The target was egg-white cystatin: ACGLPAPYLQKPNSTAPPGFPRVLDPHDPRVRTAARFGVYRYNNSSNDLFLFRESRITRALVQVVRGLKYMIHVEISRTVCDKRGHSNLDSCDFQKKKKLQQMLRCYFEVWTIPWLHQVHVPVSRC

The starting binder was a nanobody, numbered sequentially along its chain: QVQLVESGGGLAKPGGSLRLSCVATGTIGIILLMGWYRQAPGKDRELVAEILIDGGTYYADSVKGRFTISRDDAKNAVYLQMSDLKSEDTAVYYCNIALYDEDSPDYGPDHYWGQGTRVTVSS

Predicted complex (target, then binder):
Amino acid sequence: ACGLPAPYLQKPNSTAPPGFPRVLDPHDPRVRTAARFGVYRYNNSSNDLFLFRESRITRALVQVVRGLKYMIHVEISRTVCDKRGHSNLDSCDFQKKKKLQQMLRCYFEVWTIPWLHQVHVPVSRC
Amino acid sequence: QVQLVESGGGLAKPGGSLRLSCVATGTIGIILLMGWYRQAPGKDRELVAEILIDGGTYYADSVKGRFTISRDDAKNAVYLQMSDLKSEDTAVYYCNIALYDEDSPDYGPDHYWGQGTRVTVSS
């Protein structure tokens, strides 16, 4: 998936069928929690020297599937924390020096299965 | 094999309150979503509120701040507390649930509907 979605992913009309994706407030704690799983997947596969962390969530939707699927547009930014360290991302400040700063515009799909205590990130595009 | 029984509708005055209930019976597994829709005469059915398995809620703009949805998974029930009722809230209200179906990997969740309960708001 890329770019702007088809019309059915825009703000749905109140007549949309049940289970249609719903727009979430980007500041909703559940959205940030889901985005963080995308960040973990990004960091796990990255060759960067530093860890990235979510810096700004711009759009989020949730859909009932075989669990809950979050569809999140988020900016992630390089932090001061070394990737090979075991730092808690919540304590990692963003880079302040301009030459070390980097921001990526990412799209994550995060699939949660609450009754099995499972979280998957089937789509990660940055 | 799944049945939804709605209750709590009736007549209210503007500014009044009603509480709708919907109970699911039969072979109930994991309920992913519970929600309320409404349909006024001559209009399309519209989403009023829904609550997801993780407790997240969504409300139509027309009811935000006046209606509160909640669920009780022990009773397989969903509730809609309606406050500050207005004549435009007059409609038949329908309960909807989405069930996880582990036996159908190619399908999304199964959706079930109640029979409806009428709410009338008039002076």
């Amino acid at each position: 998936a890329c770019g702007l979605p088809a019309p059915y992913l825009q703000k749905p009309n109140s007549t949309a069928p049940p289970g249609f994706p719903r727009v979430l407030d980007p500041h909703d704690p559940r959205v940030r929690t889901a985005a963080r799983f995308g960040v973990y997947r990004y960091n796990n596969s990255s060759n960067d020297l530093f860890l990235f962390r979510e810096s700004r969530i711009t759009r989020a939707l949730v859909q009932v599937v075989r669990g809950l699927k979050y569809m999140i547009h988020v900016e992630i930014s390089r932090t001061v924390c070394d990737k090979r360290g075991h730092s808690n991302l919540d304590s990692c400040d963003f880079q302040k020096k301009k030459k070390l700063q980097q921001m990526l515009r990412c799209y994550f799909e995060v699939w949660t299965i609450p009754w099995l205590h499972q979280v998957h990130v089937p789509v990660s595009r940055c | 094999q799944v049945q939804l029984v709605e209750s709590g509708g009736g007549l209210a005055k503007p500014g009044g309150s009603l509480r709708l209930s919907c109970v699911a019976t039969g072979t109930i597994g994991i309920i992913l979503l519970m929600g309320w829709y409404r349909q006024a005469p001559g209009k399309d059915r519209e989403l009023v509120a829904e609550i997801l398995i993780d407790g997240g809620t969504y409300y139509a703009d027309s009811v935000k701040g006046r209606f509160t949805i909640s669920r009780d998974d022990a009773k397989n029930a969903v509730y809609l507390q309606m406050s500050d009722l207005k004549s435009e809230d007059t409609a038949v209200y329908y309960c909807n649930i989405a069930l996880y179906d582990e036996d159908s990997p190619d399908y999304g969740p199964d959706h079930y509907w109640g029979q409806g309960t009428r709410v009338t708001v008039s002076s």

Nothing was measured at the bench; all structures and effects on binding were computational predictions.

The first mutant combined the binder substitutions p.Tyr107Asp and p.Gly108Tyr in CDR3 and was predicted to be beneficial. Tyr107 had only grazed target Arg66, whereas Asp107 formed a backbone-to-backbone hydrogen bond with it. Gly108 had made no stable contact, but Tyr108 packed against target Val65. Although framework Glu46 lost its packing on target Ser14, a closer fit to the target's Val65–Arg66 loop probably compensated. This mutant became the parent, the design on which further substitutions were made.

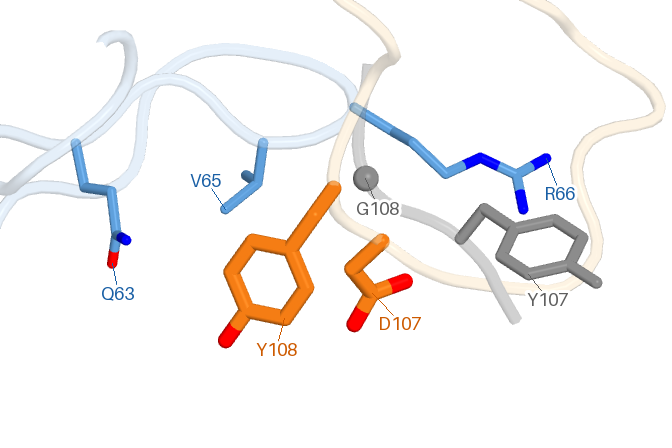
The p.Tyr107Asp and p.Gly108Tyr sites, with the old binder overlaid on the new pose, old side chains gray, new ones orange, and target Gln63, Val65 and Arg66 blue. The close-ups each come from a single predicted structure, whose polar contacts are dashed; only those that persist from model to model count as bonds in the text.

Introducing p.Asp101Glu and p.His111Arg into CDR3 was predicted to be deleterious. Glu101 made a backbone hydrogen bond to target Arg66, which Asp101 had scarcely reached, and Arg111 lay against target Pro18 as histidine had. Binder Leu52, however, lost its packing on target Leu68. A flexible, charged arginine may have suited the nonpolar proline less well than a ring did.

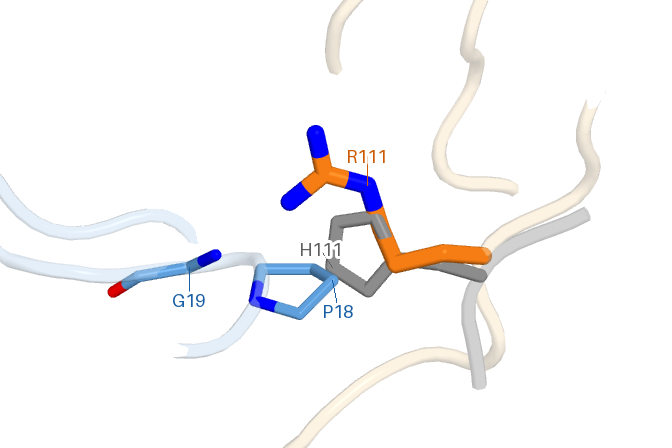
The p.His111Arg substitution beside target Pro18 and Gly19.

The pairing of p.Gly56Ser in CDR2 with p.Tyr108Phe in CDR3 was also predicted to be deleterious. Ser56 packed on target Arg30, which glycine had only brushed, and binder Leu52 gained contact with target Val64. Phe108, lacking the tyrosine hydroxyl, left target Val65 and merely skimmed target Gln63. The contacts did not show which substitution was responsible.

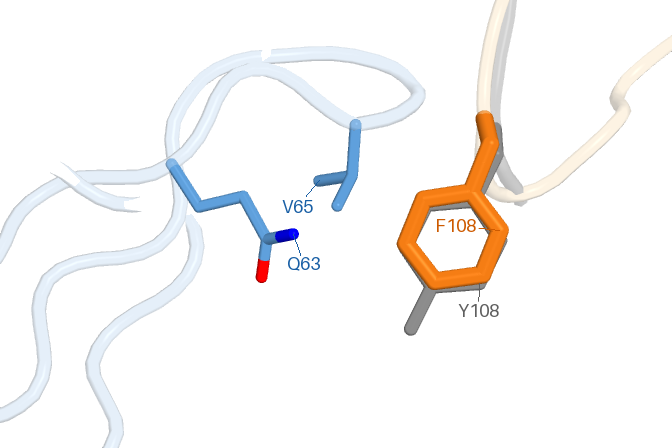
The p.Tyr108Phe substitution with target Gln63 and Val65.

A mutant carrying p.Ile30Val in CDR1 and p.Glu102Pro in CDR3 was predicted to be neutral. Binder Val30, though shorter than isoleucine, preserved the hydrophobic contact with target Trp115, and position 102 stayed at the fringe of target Arg66 with either side chain. The parent was retained.

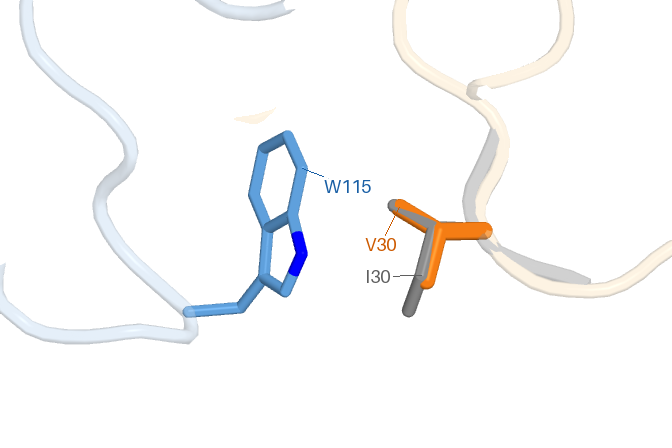
The p.Ile30Val substitution beside target Trp115, with the old binder overlaid on the new pose.

Together, p.Leu32Thr in CDR1 and p.Gly56Ala in CDR2 were predicted to be strongly deleterious. In the parent, Leu32 had packed against target Val64 and Trp115, while Gly56 had hardly met target Arg30. The mutant could not be placed reliably on the target, so its contacts were unknown. A smaller, more polar threonine may have filled the hydrophobic site poorly.

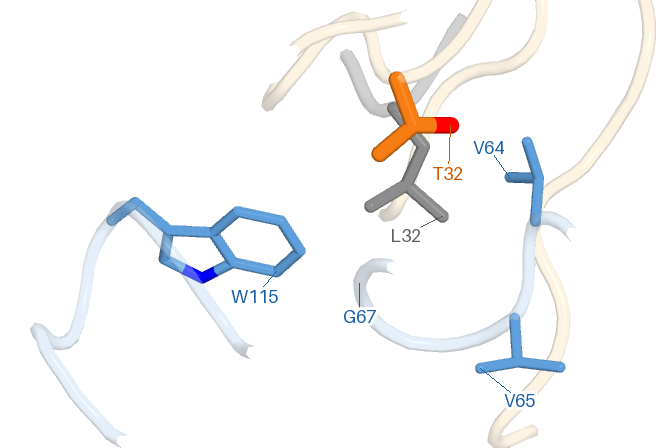
The p.Leu32Thr site with target Val64, Val65, Gly67 and Trp115.

Combining p.Leu33Thr in CDR1 with p.Ile53Tyr in CDR2 was likewise predicted to be strongly deleterious. Thr33 kept leucine's contact with target Val64. Ile53 had rested on target Leu68 and Trp115, but Tyr53 lay on target Pro114 and Trp115, suggesting that the ring was too bulky to settle where isoleucine had. Elsewhere, binder Leu47 gained packing on target Arg22 and binder Glu50 lost it.

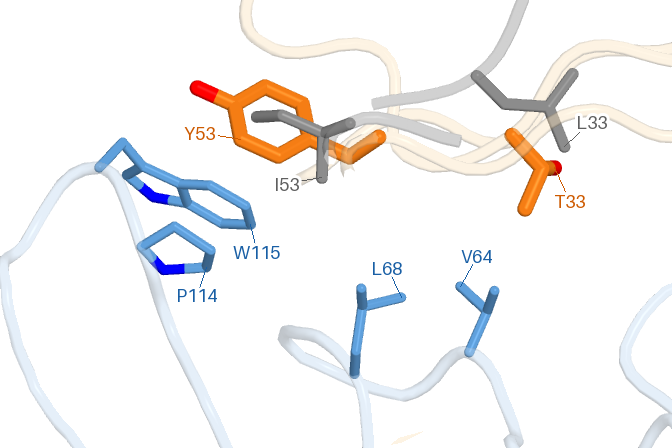
The p.Ile53Tyr and p.Leu33Thr substitutions among target Val64, Leu68, Pro114 and Trp115.

For p.Ile53Trp with p.Gly56Glu, both in CDR2, the effect was predicted to be strongly deleterious. No dependable pose emerged to compare with the parent, in which Ile53 had engaged target Leu68 and Trp115 and Gly56 had lain near target Arg30. Enlarging both residues may have crowded the loop against the target.

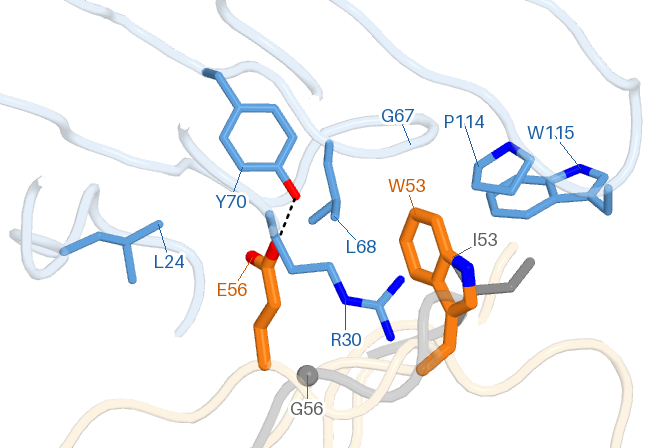
The p.Ile53Trp and p.Gly56Glu sites with target Leu24, Arg30, Leu68, Tyr70, Pro114 and Trp115.

The mutant bearing p.Asp54Leu in CDR2 and p.Tyr100Gly in CDR3 was predicted to be severely deleterious. Asp54 had formed a salt bridge with target Arg30, hydrogen-bonded to target Tyr70 and packed on target Arg30 and Leu68. Tyr100 had lain against target Arg66 and Trp115. Leucine offered no charge or side-chain hydrogen bond, and glycine no side chain for packing. Either loss could have mattered, but the mutant's placement was too uncertain to tell.

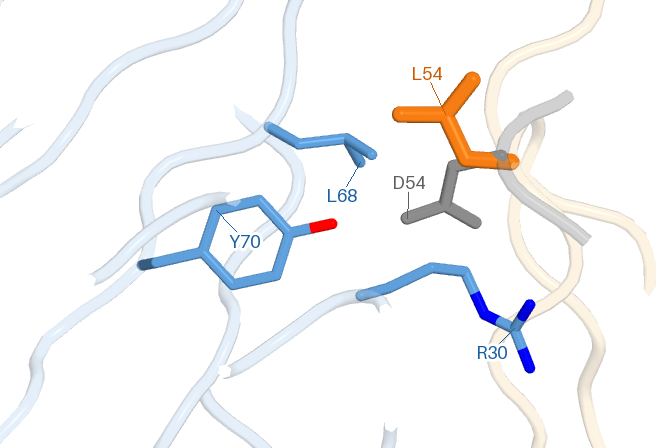
The p.Asp54Leu site with target Arg30, Leu68 and Tyr70.

In CDR2, p.Gly56Ala and p.Tyr58Phe were together predicted to be strongly beneficial. Alanine's methyl group turned a glancing contact with target Arg30 into packing. Tyr58 had packed only on target Arg22, whereas Phe58 also reached target Leu24 and Val62, plausibly because a ring without a hydroxyl suited these nonpolar neighbors. Binder Glu50 lost its packing on target Arg22 but kept its salt bridge. Neither substitution was tested alone, though the tolerance of Ala56 here pointed to p.Leu32Thr as the cause of the earlier decline. This mutant became the parent.

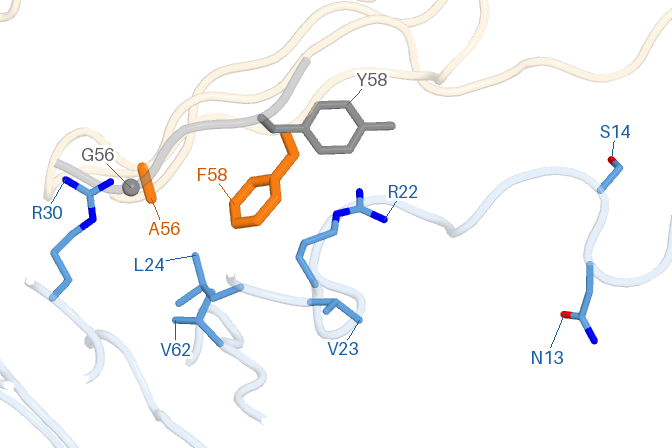
The p.Tyr58Phe and p.Gly56Ala substitutions with target residues including Arg22, Leu24, Arg30 and Val62.

Adding p.Leu33Ala in CDR1 and p.His111Trp in CDR3 was predicted to be beneficial. His111 had packed on target Pro18 alone, but the broader indole of Trp111 covered target Pro18, Gly19 and Val64. Ala33 largely gave up leucine's contact with that same valine, so the tryptophan may have compensated for it. Binder Asp54 gained a backbone hydrogen bond to target Arg30, while binder Tyr108 came away from target Val65. Both substitutions passed into the new parent.

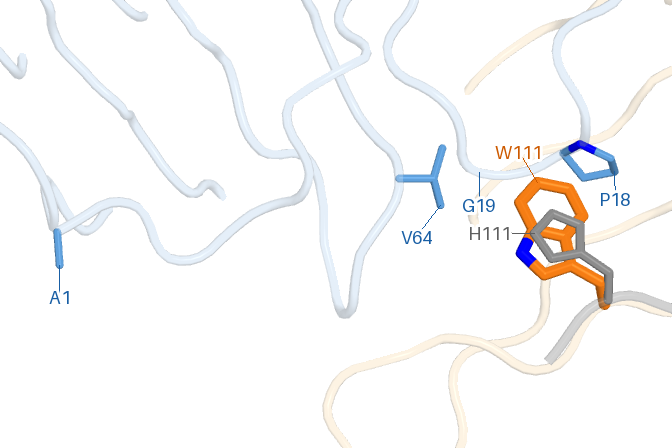
The p.His111Trp substitution with target Ala1, Pro18, Gly19 and Val64.

The CDR2 substitutions p.Glu50Asp and p.Leu52Ile were predicted to be strongly deleterious in combination. Asp50 retained the salt bridge to target Arg22, and Ile52 added target Val64 and Leu68 to leucine's contact with Val62, although binder Ala56 lost its packing on target Arg30. These contacts did not explain so large a decline. The shorter acid or the β-branched isoleucine might have strained the loop.

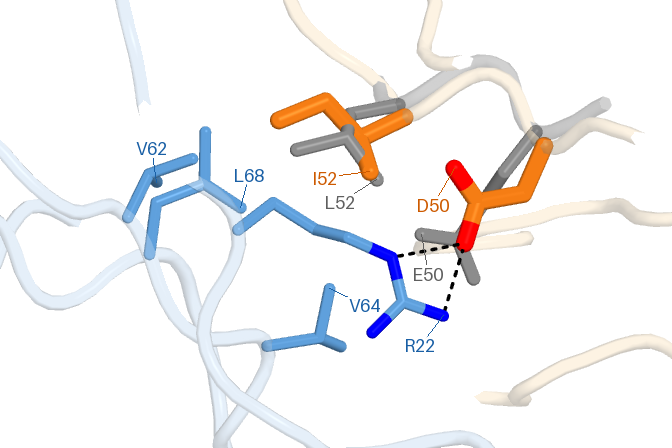
The p.Leu52Ile and p.Glu50Asp substitutions with target Arg22, Val62, Val64 and Leu68.

With p.Leu52Phe in CDR2 and p.Tyr108Trp in CDR3, the net effect was predicted to be neutral. Phe52 extended beyond target Val62 to Arg22, Val64 and Leu68. Trp108 packed on target Val65 and Arg66, where tyrosine had only brushed the arginine, and binder Leu32 reached target Gly67. However, binder Phe58 lost target Leu24 and Val62, and binder Ile53 lost target Trp115. New contacts apparently came at the expense of existing ones, and the parent was kept.

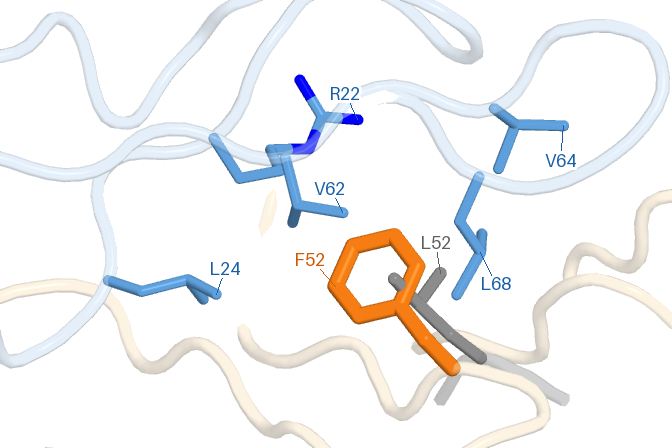
The p.Leu52Phe substitution among target Arg22, Leu24, Val62, Val64 and Leu68.

A CDR3 mutant with p.Ala98Val and p.Tyr100Leu was predicted to be deleterious. Val98 remained peripheral, as alanine had been, and Leu100 kept tyrosine's contacts with target Arg66 and Trp115. The losses lay nearby: binder Asp107 gave up its backbone hydrogen bond with target Arg66, and binder Trp111 left target Gly19 and Val64. This disturbance of CDR3 seemingly outweighed new contacts from binder Leu47 to target Ser14 and from binder Gly55 to target Arg30.

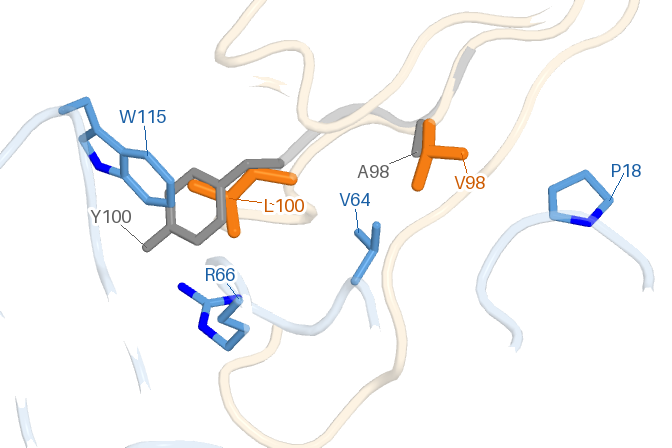
The p.Tyr100Leu and p.Ala98Val substitutions with target Pro18, Val64, Arg66 and Trp115, the old binder overlaid on the new pose.

Another CDR3 pair, p.Tyr100Thr and p.Pro109Ala, was predicted to be neutral. Thr100 still packed on target Arg66 and Trp115, suggesting that an aromatic ring was dispensable there. Ala109 kept only a trace of proline's contact with target Val64 and Val65. Binder Leu32 gained target Gly67, while binder Ile53 lost target Trp115. Neither substitution was carried forward.

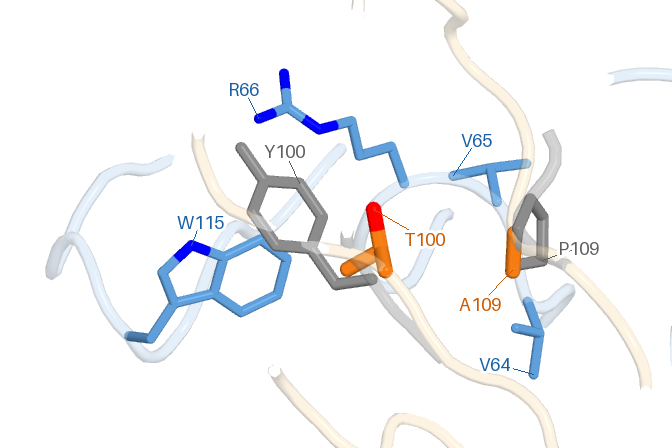
The p.Tyr100Thr and p.Pro109Ala substitutions with target Val64, Val65, Arg66 and Trp115, the old binder overlaid on the new pose.

When p.Ala33Pro in CDR1 accompanied p.Ala56Leu in CDR2, the result was predicted to be strongly deleterious. Pro33 packed on target Val64, which alanine had scarcely met, Leu56 reached past target Arg30 to Leu24 and Tyr70, and binder Tyr108 regained target Val65. These gains left the outcome unexplained. Proline may have distorted the backbone, or leucine may have overfilled a site suited to a small residue.

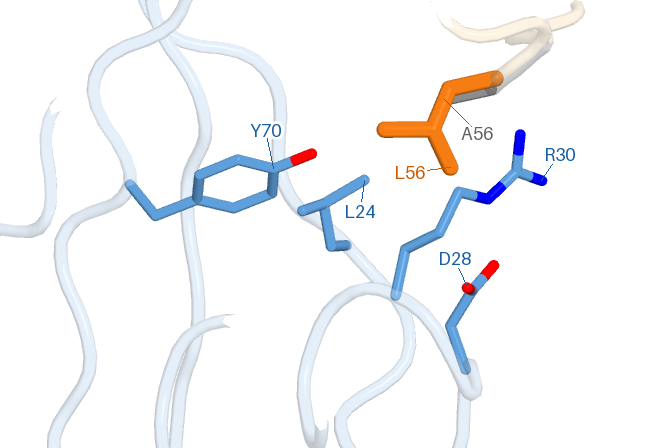
The p.Ala56Leu substitution with target Leu24, Asp28, Arg30 and Tyr70.

Placing p.Gly55Leu and p.Phe58Arg in CDR2 was predicted to be severely deleterious. Leu55, like glycine, hardly engaged target Arg30. Arg58 hydrogen-bonded to the backbone of target Val23, but it forfeited phenylalanine's packing on target Arg22, Leu24 and Val62 and brought a positive charge close to that arginine. Repulsion and lost hydrophobic contact were the likely costs. Binder Asp54 also lost its backbone hydrogen bond to target Arg30, while binder Ile53 gained target Pro114.

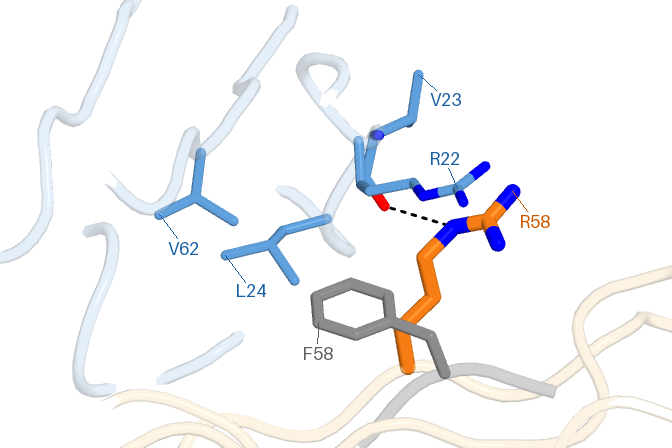
The p.Phe58Arg substitution with target Arg22, Val23, Leu24 and Val62.

The CDR2 mutant combining p.Leu52Thr and p.Ile53Trp was predicted to be deleterious. Thr52 lost leucine's packing on target Val62 and only skimmed target Val64 and Leu68, although binder Leu32 gained target Gly67. Trp53, like the earlier tyrosine, kept target Trp115 but exchanged Leu68 for Pro114, again suggesting a poor fit for large rings. The parent remained unchanged.

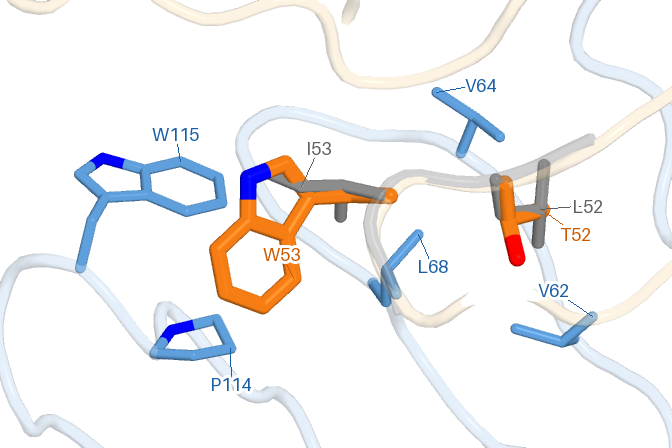
The p.Ile53Trp and p.Leu52Thr substitutions with target Val62, Val64, Leu68, Pro114 and Trp115.

The best design overall carried p.Leu33Ala, p.Gly56Ala, p.Tyr58Phe, p.Tyr107Asp, p.Gly108Tyr and p.His111Trp. Relative to the starting nanobody, this set was predicted to be strongly beneficial, and the interface was modelled with confidence.

Its sequence was: QVQLVESGGGLAKPGGSLRLSCVATGTIGIILAMGWYRQAPGKDRELVAEILIDGATFYADSVKGRFTISRDDAKNAVYLQMSDLKSEDTAVYYCNIALYDEDSPDDYPDWYWGQGTRVTVSS

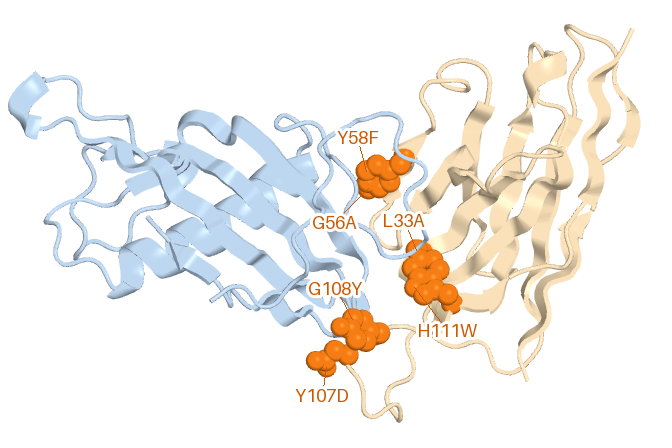
The whole final complex, with the target pale blue, the binder pale orange, and side chains that differ from the start as orange spheres.

Against this target, the predictions favored a binder that covered the hydrophobic surface of target Val62, Val64, Leu68 and Trp115 with medium-sized aliphatic side chains: isoleucine or valine at binder position 30, leucine at 32 and 52, and isoleucine at 53. Aromatic rings were favored at binder position 58, where phenylalanine met target Arg22, Leu24 and Val62, and at 111, where tryptophan spanned target Pro18, Gly19 and Val64. These were accompanied by alanine at 56 and 33, respectively, and framework Tyr37 and Trp113 added packing on target Pro18. The target's arginines were best matched by polar partners: binder Glu50 for Arg22, binder Asp54 for Arg30 and nearby Tyr70, and backbone hydrogen bonds from binder Asp106 and Asp107 for Arg66. Tyrosine or threonine served at binder position 100.

The predictions disfavored mutants with threonine at binder position 32, large rings at 53, a nonpolar residue at 54, long side chains at 56, or arginine at 58 or 111, and even the conservative pair of Asp50 and Ile52. Because substitutions came in pairs, these assignments remained inferences. Extra contacts alone did not ensure better predicted binding, particularly when they displaced those made by neighboring residues.